The target is a DUF1643 domain-containing protein from Bacillaceae, possibly a single domain of it: MKRSAIIKGNYRYSLKREWDDYNLRKAVFVLLHPSEADDRVDDRTTMRCVSFAKKLDCGSVELVNVFAYRSREWRDLRNLSLEEATGPENRFYLENALHSGSEIIVGWGENCTIHHKDYQLLSDWFKGYDPNCLGTTREGHPLHPLFVRSDTTVQPYLFPNVSSFKPS

The starting design is a minibinder of 78 residues: SALDLDDEEFDKHARAFFGEMGLIDYPGAEDFSPEDLVDLFSGDPDLWDEILDILADPSLSFEEKREEVKERLREHYQ

Computed backbone of the complex, before any changes:
């Protein structure tokens, strides 16, 4: 399995795993914040995403995040501004990932709400794309891959609160 | 080992897990991470799926969920 990551200072903007050079389909997971994984080390989140990507008939996975700031856990991000937690280059790496993805899966949970009180900004990141998820909370937050069954299938993700304010 | 968790330590991790999922309303859930729960129950996907089913069951009280997870772990580590 080929391993790479884009780490700049306190930020991990992208993590990639590639296991099939002849399968060009890539699964893109958009999660909350970087796990402990880097270019050489996998963690349980990364391996869970690889498992789901294989079930989607993908040959690679890329993990990107709502918040690119590296921390042990999401609660540490409460002490940062939205801009500091997100990272100055995060929009660039997220857009590149979405553009190259054959499957787009969102799974940041409810804890994006430490800095995102609604989904206006996040929904704009996905304009022109049709993201999927592994399920949602009652409030419409997309479930994290570690917290759904291993046999869960993807479903379309509908952003909460966005459709009521955007007449087509 | 995971079998040596006392009730307070287990309750702390379970509260965080339920809070992260948004399936039930628990105070203090912001003090845990999902990774702590996964580290405690280790990387057996079939065991983890069974634990997730117990934790997501709306017919069980928190105490019932705790006892069911403990029983499942005991069965696994026999």
């Amino acid at each position: 399995m080929k391993r790479s990551a884009i780490i700049k200072g306190n930020y991990r903007y992208s993590l990639k795993r590639e296991w099939d050079d002849y399968n060009l389909r890539k699964a893109v997971f958009v999660l909350l914040h970087p796990s402990e994984a880097d270019d050489r080390v996998d963690d349980r989140t990364t391996m869970r995403c690889v498992s789901f990507a294989k079930k989607l008939d993908c040959g690679s996975v890329e993990l990107v995040n709502v918040f690119a700031y590296r921390s042990r856990e999401w609660r540490d991000l409460r002490n940062l501004s939205l801009e500091e937690a997100t990272g100055p280059e995060n929009r660039f790496y997220l857009e590149n990932a979405l553009h190259s993805g054959s499957e787009i899966i969102v799974g940041w949970g409810e804890n994006c709400t430490i800095h995102h009180k609604d989904y206006q900004l996040l929904s704009d990141w996905f304009k022109g794309y049709d993201p999927n998820c592994l399920g949602t909370t009652r409030e419409g937050h997309p479930l994290h891959p570690l917290f759904v069954r291993s046999d869960t299938t993807v479903q379309p993700y509908l952003f909460p609160n966005v459709s009521s304010f955007k007449p087509s | 080992s995971a079998l040596d968790l006392d009730d307070e330590e287990f309750d702390k991790h379970a509260r965080a897990f339920f809070g992260e999922m948004g399936l039930i309303d628990y105070p203090g859930a912001e003090d845990f991470s999902p990774e702590d729960l996964v580290d405690l129950f280790s990387g057996d996907p079939d065991l983890w799926d069974e634990i997730l089913d117990i934790l997501a069951d709306p017919s069980l009280s928190f105490e019932e969920k705790r006892e069911e997870v403990k029983e499942r772990l005991r069965e696994h580590y026999q």

The site combines two kinds of chemistry. A target loop presents the hydrophobic side chains L143, L146, F147 and V148, together with H144. Around this patch lie the target's arginines R44, R48, R75, R78 and R149, its aromatic W74, and polar or acidic residues such as D43, T45, N111 and S150.

In the starting design, binder residues F17, M21, P34, W48 and L52 gather around target F147, while binder D39, D49 and D53 form salt bridges with arginines. All structures and binding changes here come from a computational model, and none is measured. Each step makes one substitution in the baseline, meaning the best design so far, and is judged against it.

We begin with L to K at position 52, in the binder's fourth helix, which is predicted to be severely damaging. The leucine rests against target F147 and V148, whereas the lysine variant cannot be placed on the target with confidence. A likely reason is that a charged amine is costly to remove from water, and these two hydrophobic neighbours offer it little in return.

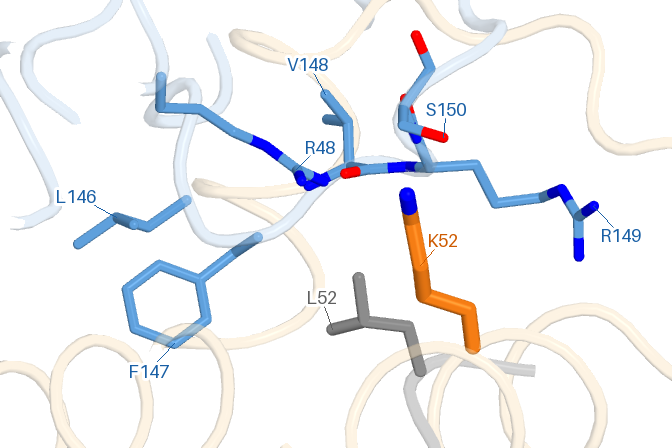
L to K at position 52, with the variant laid onto the earlier pose near target F147, V148 and R149; the old side chain is gray, the new one orange and the target's residues blue. Here and below, any dashes link polar atoms that lie close in one sampled model; some don't hold up in repeat predictions, and the text doesn't count them.

In the same helix, D to E at position 49 scores below the baseline. The aspartate makes salt bridges with target R48 and R149 and hydrogen bonds to both the backbone and side chain of target S150. With glutamate, no reliable pose emerges. Since the charge is unchanged, the result suggests that this network depends on reach, and that an extra methylene group misplaces the carboxylate.

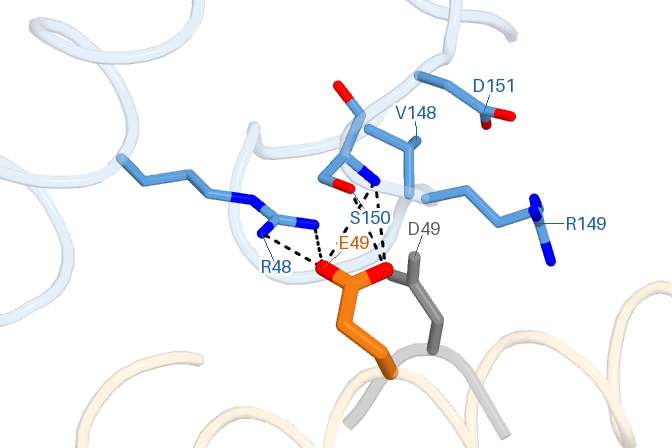
D to E at position 49, with target R48, R149, S150 and D151.

E to P at position 30, in the second helix, is predicted to diminish binding. The glutamate only grazes target W74 and R78, yet the proline variant's placement is uncertain. So little direct contact is at stake that the backbone is the more plausible cause: proline lacks an amide hydrogen and can distort a helix.

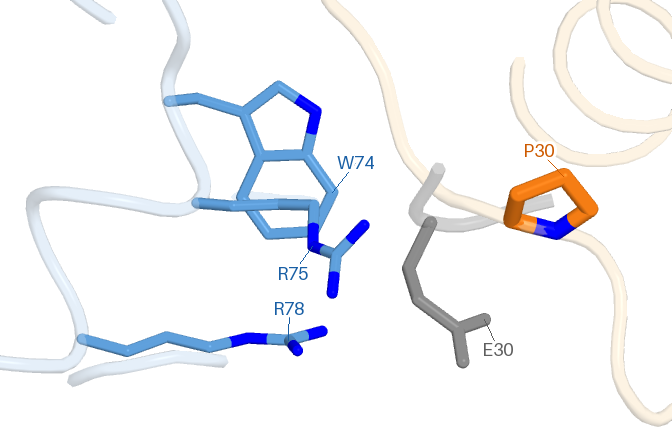
E to P at position 30, beside target W74, R75 and R78.

Next comes F to I at position 17, in the first helix, and it scores far above the baseline. Both side chains pack against target F147. The new contacts appear elsewhere, as backbone hydrogen bonds from binder E30 to target W74 and from binder G43 to target R44. Perhaps the smaller isoleucine keeps the hydrophobic contact while letting the binder settle more closely. This variant becomes the baseline.

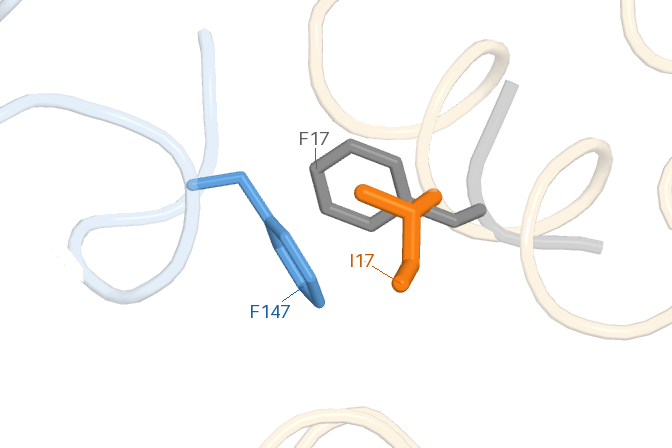
F to I at position 17, with target F147.

E to N at position 35, in the third helix, is predicted to diminish binding sharply. In the baseline, this glutamate lies against target D43, R44 and T45, hydrogen bonding to the backbone of the latter two and to the T45 side chain. A carboxylate suits the exposed amide groups at the start of a helix, which may outweigh the like charge of target D43. The shorter, neutral asparagine holds no steady contact. The pose shifts, and binder E30, P34 and L37 lose their respective contacts with target W74, H144 and F147.

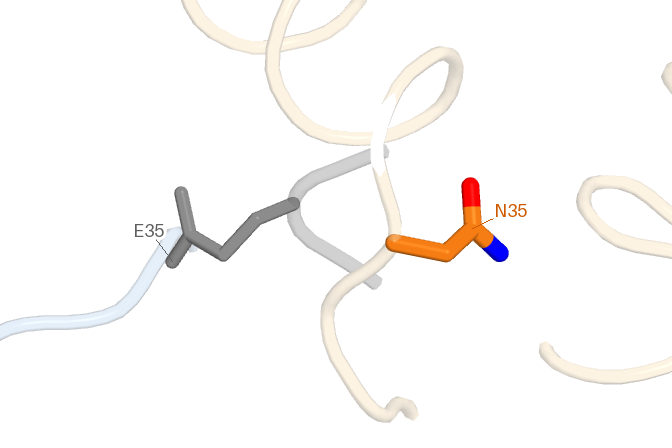
E to N at position 35, with the old binder laid onto the new pose and no target residue near enough to draw.

The substitution G to Y at position 43, in a binder loop, scores far below the baseline. The glycine makes a backbone hydrogen bond to target R44, and the tyrosine variant has no dependable pose. Glycine permits turns and close approaches that other residues resist, so a large ring may either strain the loop or crowd the target.

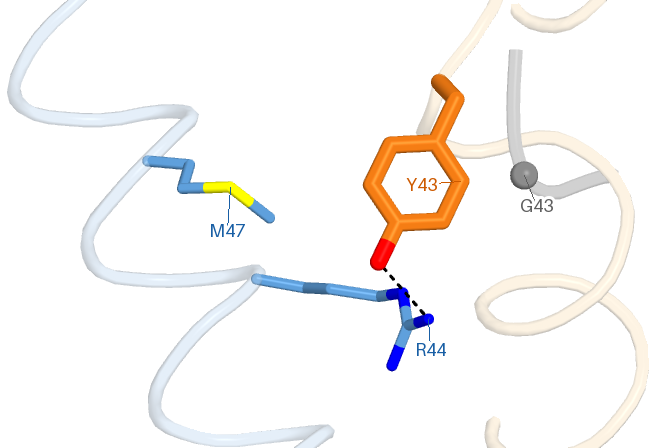
G to Y at position 43, with target R44 and M47.

Back in the third helix, E to Y at position 35 is predicted to be highly damaging. Tyrosine gives up the hydrogen bonds to target R44 and T45 and leans on target L146 and F147 instead. The pose moves, and although binder E20 gains a hydrogen bond to target N111, binder E30, P34 and L37 lose the same contacts as with asparagine. New hydrophobic packing apparently cannot replace the polar anchor.

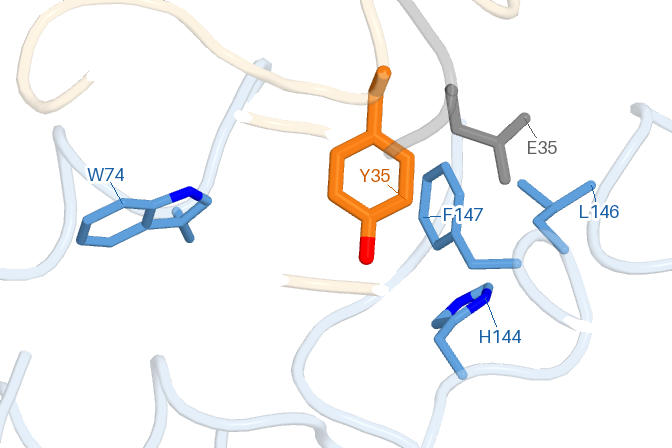
E to Y at position 35, with the old binder laid onto the new pose, near target W74, H144, L146 and F147.

With A to I at position 29, in the second helix, the design scores far below the baseline. Alanine just brushes target W74. Isoleucine finds no lasting contact, and the binder adopts a different pose. The direct contacts explain little here, though a bulkier, β-branched side chain could disturb how this helix packs.

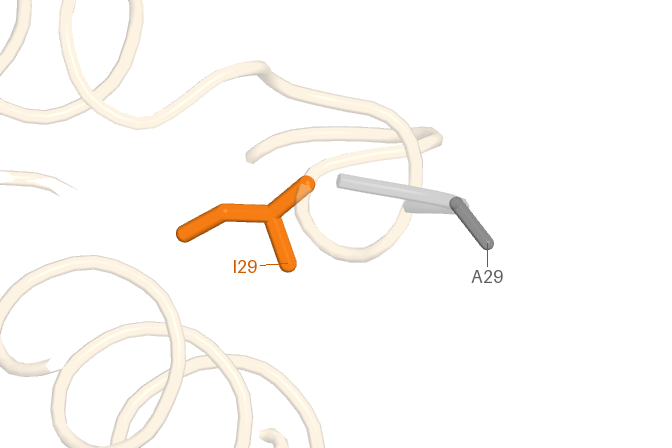
A to I at position 29, with the old binder laid onto the new pose and no target residue within drawing range.

Next door, G to W at position 28 is predicted to diminish binding greatly. The glycine has no consistent contact with the target, so the loss of a credible pose with tryptophan cannot be traced to a particular interaction. The binder may need the small size or backbone freedom of glycine to keep its own shape.

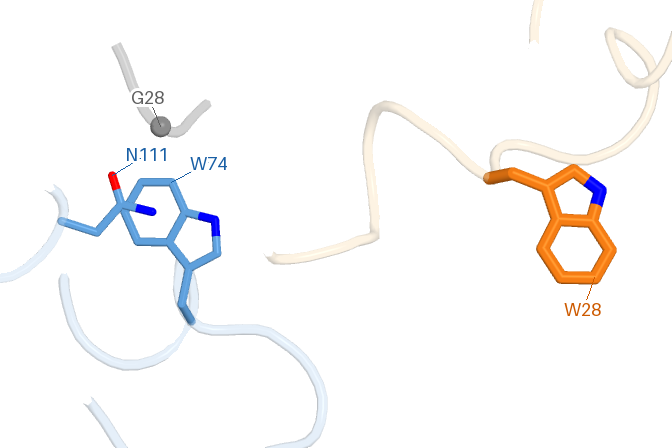
G to W at position 28, with the variant laid onto the earlier pose, near target W74 and N111.

E to N at position 20, in the first helix, is predicted to be tolerated, scoring about level with the baseline. Asparagine lies against target F147 as glutamate does, while binder V38 loses its contact with that ring. The negative charge at position 20 therefore seems dispensable. The baseline keeps its glutamate.

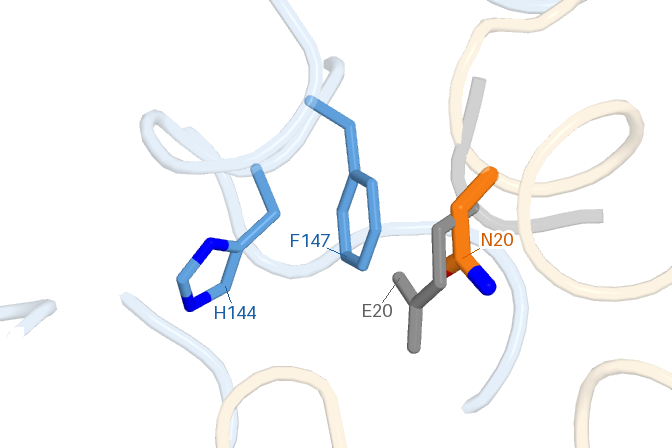
E to N at position 20, with target H144 and F147.

The step from E to R at position 35 scores far below the baseline. Arginine makes none of the glutamate's hydrogen bonds and ends up near target R72, another positive charge. Binder D39 gains a backbone hydrogen bond to target R44, but binder E30, P34 and L37 again lose contacts. A side chain that donates hydrogen bonds is presumably a poor replacement for one that accepts them.

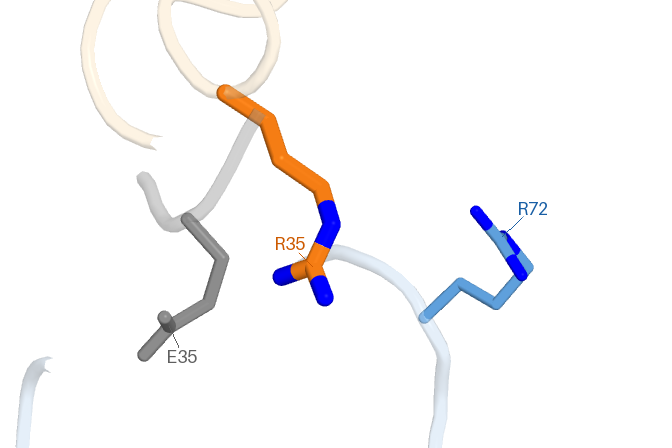
E to R at position 35, with the old binder laid onto the new pose, beside target R72.

P to E at position 45, in the fourth helix, scores about the same as the baseline. Proline has no regular partner on the target, whereas glutamate forms a salt bridge with target R48 and touches target S150. However, the backbone hydrogen bonds of binder E30 and G43 disappear, as does the packing of binder D49 against target S150. Gains and losses appear to cancel, and the substitution is not carried forward.

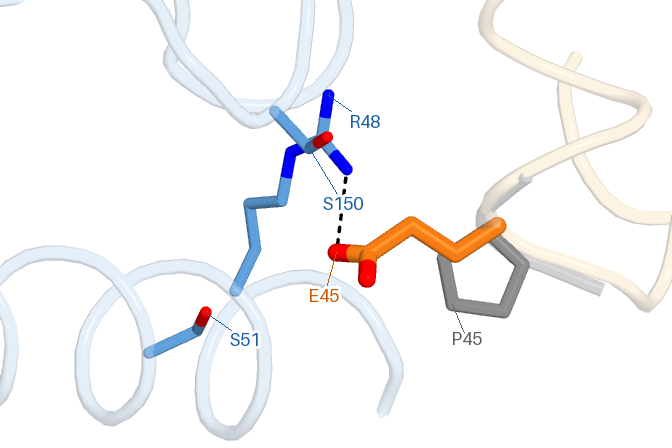
P to E at position 45, with target R48, S51 and S150.

E to Y at position 20 is predicted to boost binding. The partner is still target F147, so the contacts alone do not explain the gain. Glutamate and asparagine perform alike here, which suggests that the benefit comes from something beyond removing the charge, plausibly the broad aromatic surface that tyrosine offers to phenylalanine. The baseline now carries both I17 and Y20.

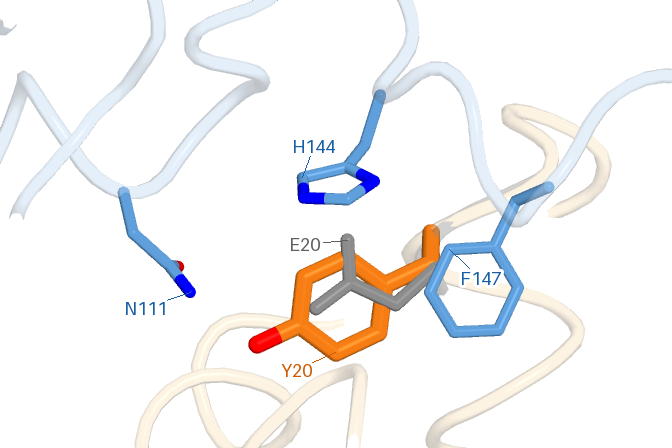
E to Y at position 20, with target N111, H144 and F147.

In the third helix, P to H at position 34 scores far below this baseline. The proline nestles against target H144 and F147, while the histidine variant cannot be positioned with any certainty. Proline's compact, nonpolar ring suits aromatic neighbours, and the larger, more polar imidazole may not fit the same space.

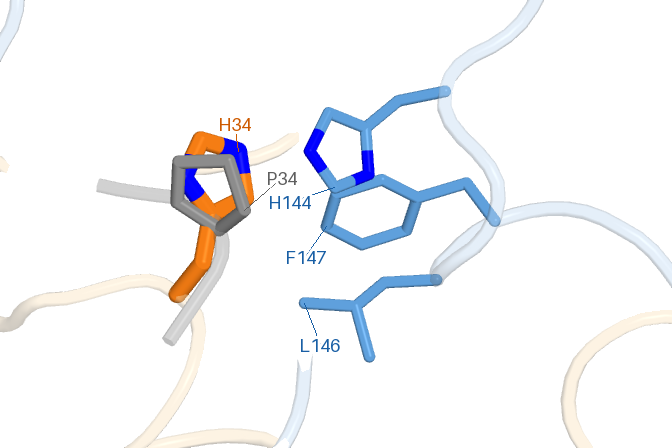
P to H at position 34, with target H144, L146 and F147.

P to S at position 34 is predicted to be very damaging. In place of proline's contacts with target H144 and F147, serine yields no trustworthy pose. Serine is small, so excess bulk cannot account for both results at this position. More likely, the design relies on the proline ring itself, for its packing surface, its restraint on the backbone, or both.

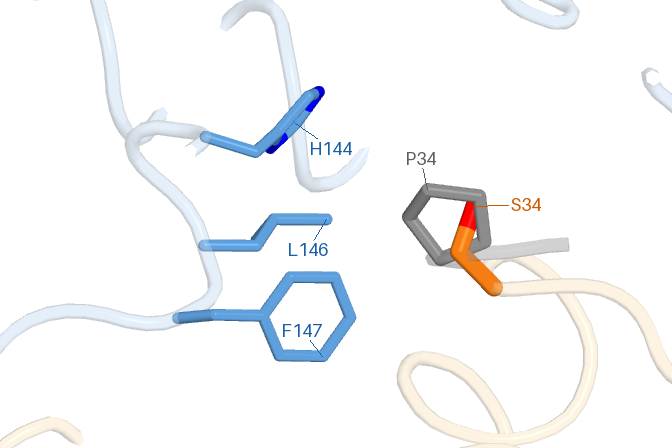
P to S at position 34, with target H144, L146 and F147.

One residue along, E to K at position 35 is predicted to diminish binding strongly. Lysine makes only glancing contact with target E36, and the hydrogen bonds to target R44 and T45 are gone. Binder E30 also parts from target N111, binder P34 from target H144, and binder D31 loses a salt bridge with target R78. Amide, aromatic and basic replacements all fare badly, pointing to a need for glutamate's carboxylate.

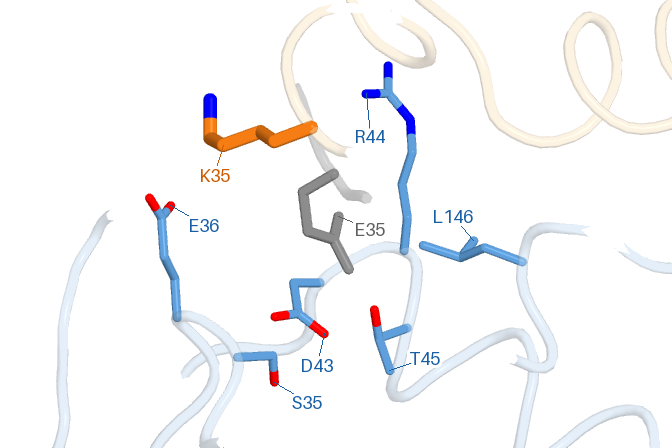
E to K at position 35, with target E36, D43, R44 and T45.

F to M at position 18, in the first helix, is predicted to be advantageous. Neither side chain stays in touch with the target, and elsewhere binder E30 loses its contact with target N111 and binder D31 its salt bridge with target R78. These contacts do not explain the gain; the flexible methionine may pack better within the binder. M18 joins I17 and Y20 in the baseline.

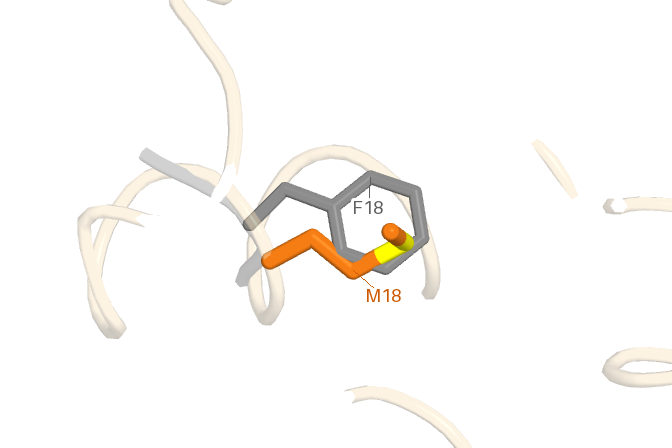
F to M at position 18, with no target residue close enough to draw.

L to I at position 37, in the third helix, scores far below the baseline. Leucine sits against target F147, whereas the isoleucine variant has no well-defined placement. The two side chains are isomers of similar hydrophobicity, so shape is the probable cause: branching next to the backbone may spoil the fit or unsettle the helix.

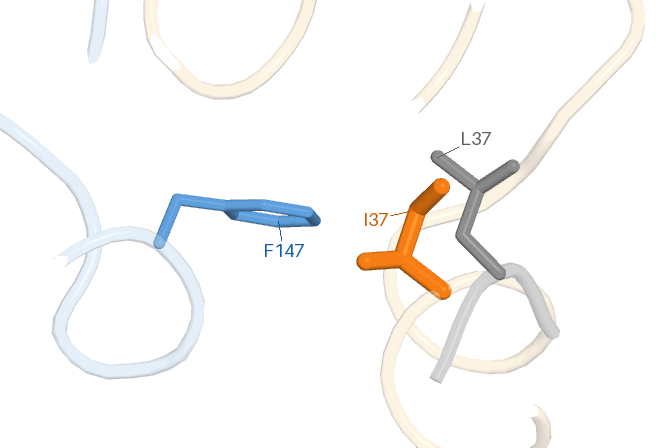
L to I at position 37, with the variant laid onto the earlier pose, beside target F147.

The best design of the series combines F to I at position 17, F to M at position 18 and E to Y at position 20. It scores far above the starting design, and its interface is predicted with confidence. Its sequence is: SALDLDDEEFDKHARAIMGYMGLIDYPGAEDFSPEDLVDLFSGDPDLWDEILDILADPSLSFEEKREEVKERLREHYQ

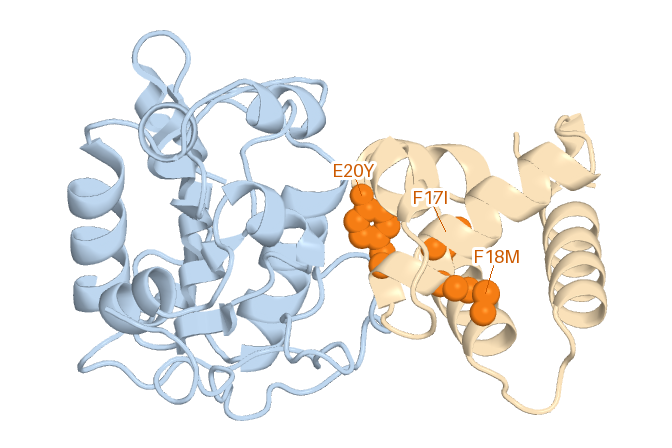
The whole final complex, with the target pale blue, the binder pale orange and the side chains that differ from the start (I17, M18 and Y20) as orange spheres.

For this target, the predictions favor a closely fitted hydrophobic cluster around target F147, built from binder I17, Y20, M21, P34, L37 and W48, with binder V38 and L52 covering target L146 and V148. Shape appears to matter as well as hydrophobicity. Isoleucine is preferred to phenylalanine at 17, tyrosine to glutamate or asparagine at 20, proline to histidine or serine at 34, and leucine to isoleucine at 37. Away from direct contact, methionine is preferred to phenylalanine at 18.

Around that cluster, they favor well-placed acidic side chains. Binder E35 hydrogen bonds to target R44 and T45, and the short aspartate at binder position 49 engages target R48, R149 and S150. Binder E30, D31, D39 and D53 pair with target R78, R75, R44 and R149 respectively, although an added salt bridge from position 45 brings no net gain. The changes to avoid, by these predictions, are lysine at 52, a longer acid at 49, loss of the carboxylate at 35, proline at 30, and bulky side chains in place of the binder's small G28, A29 and G43.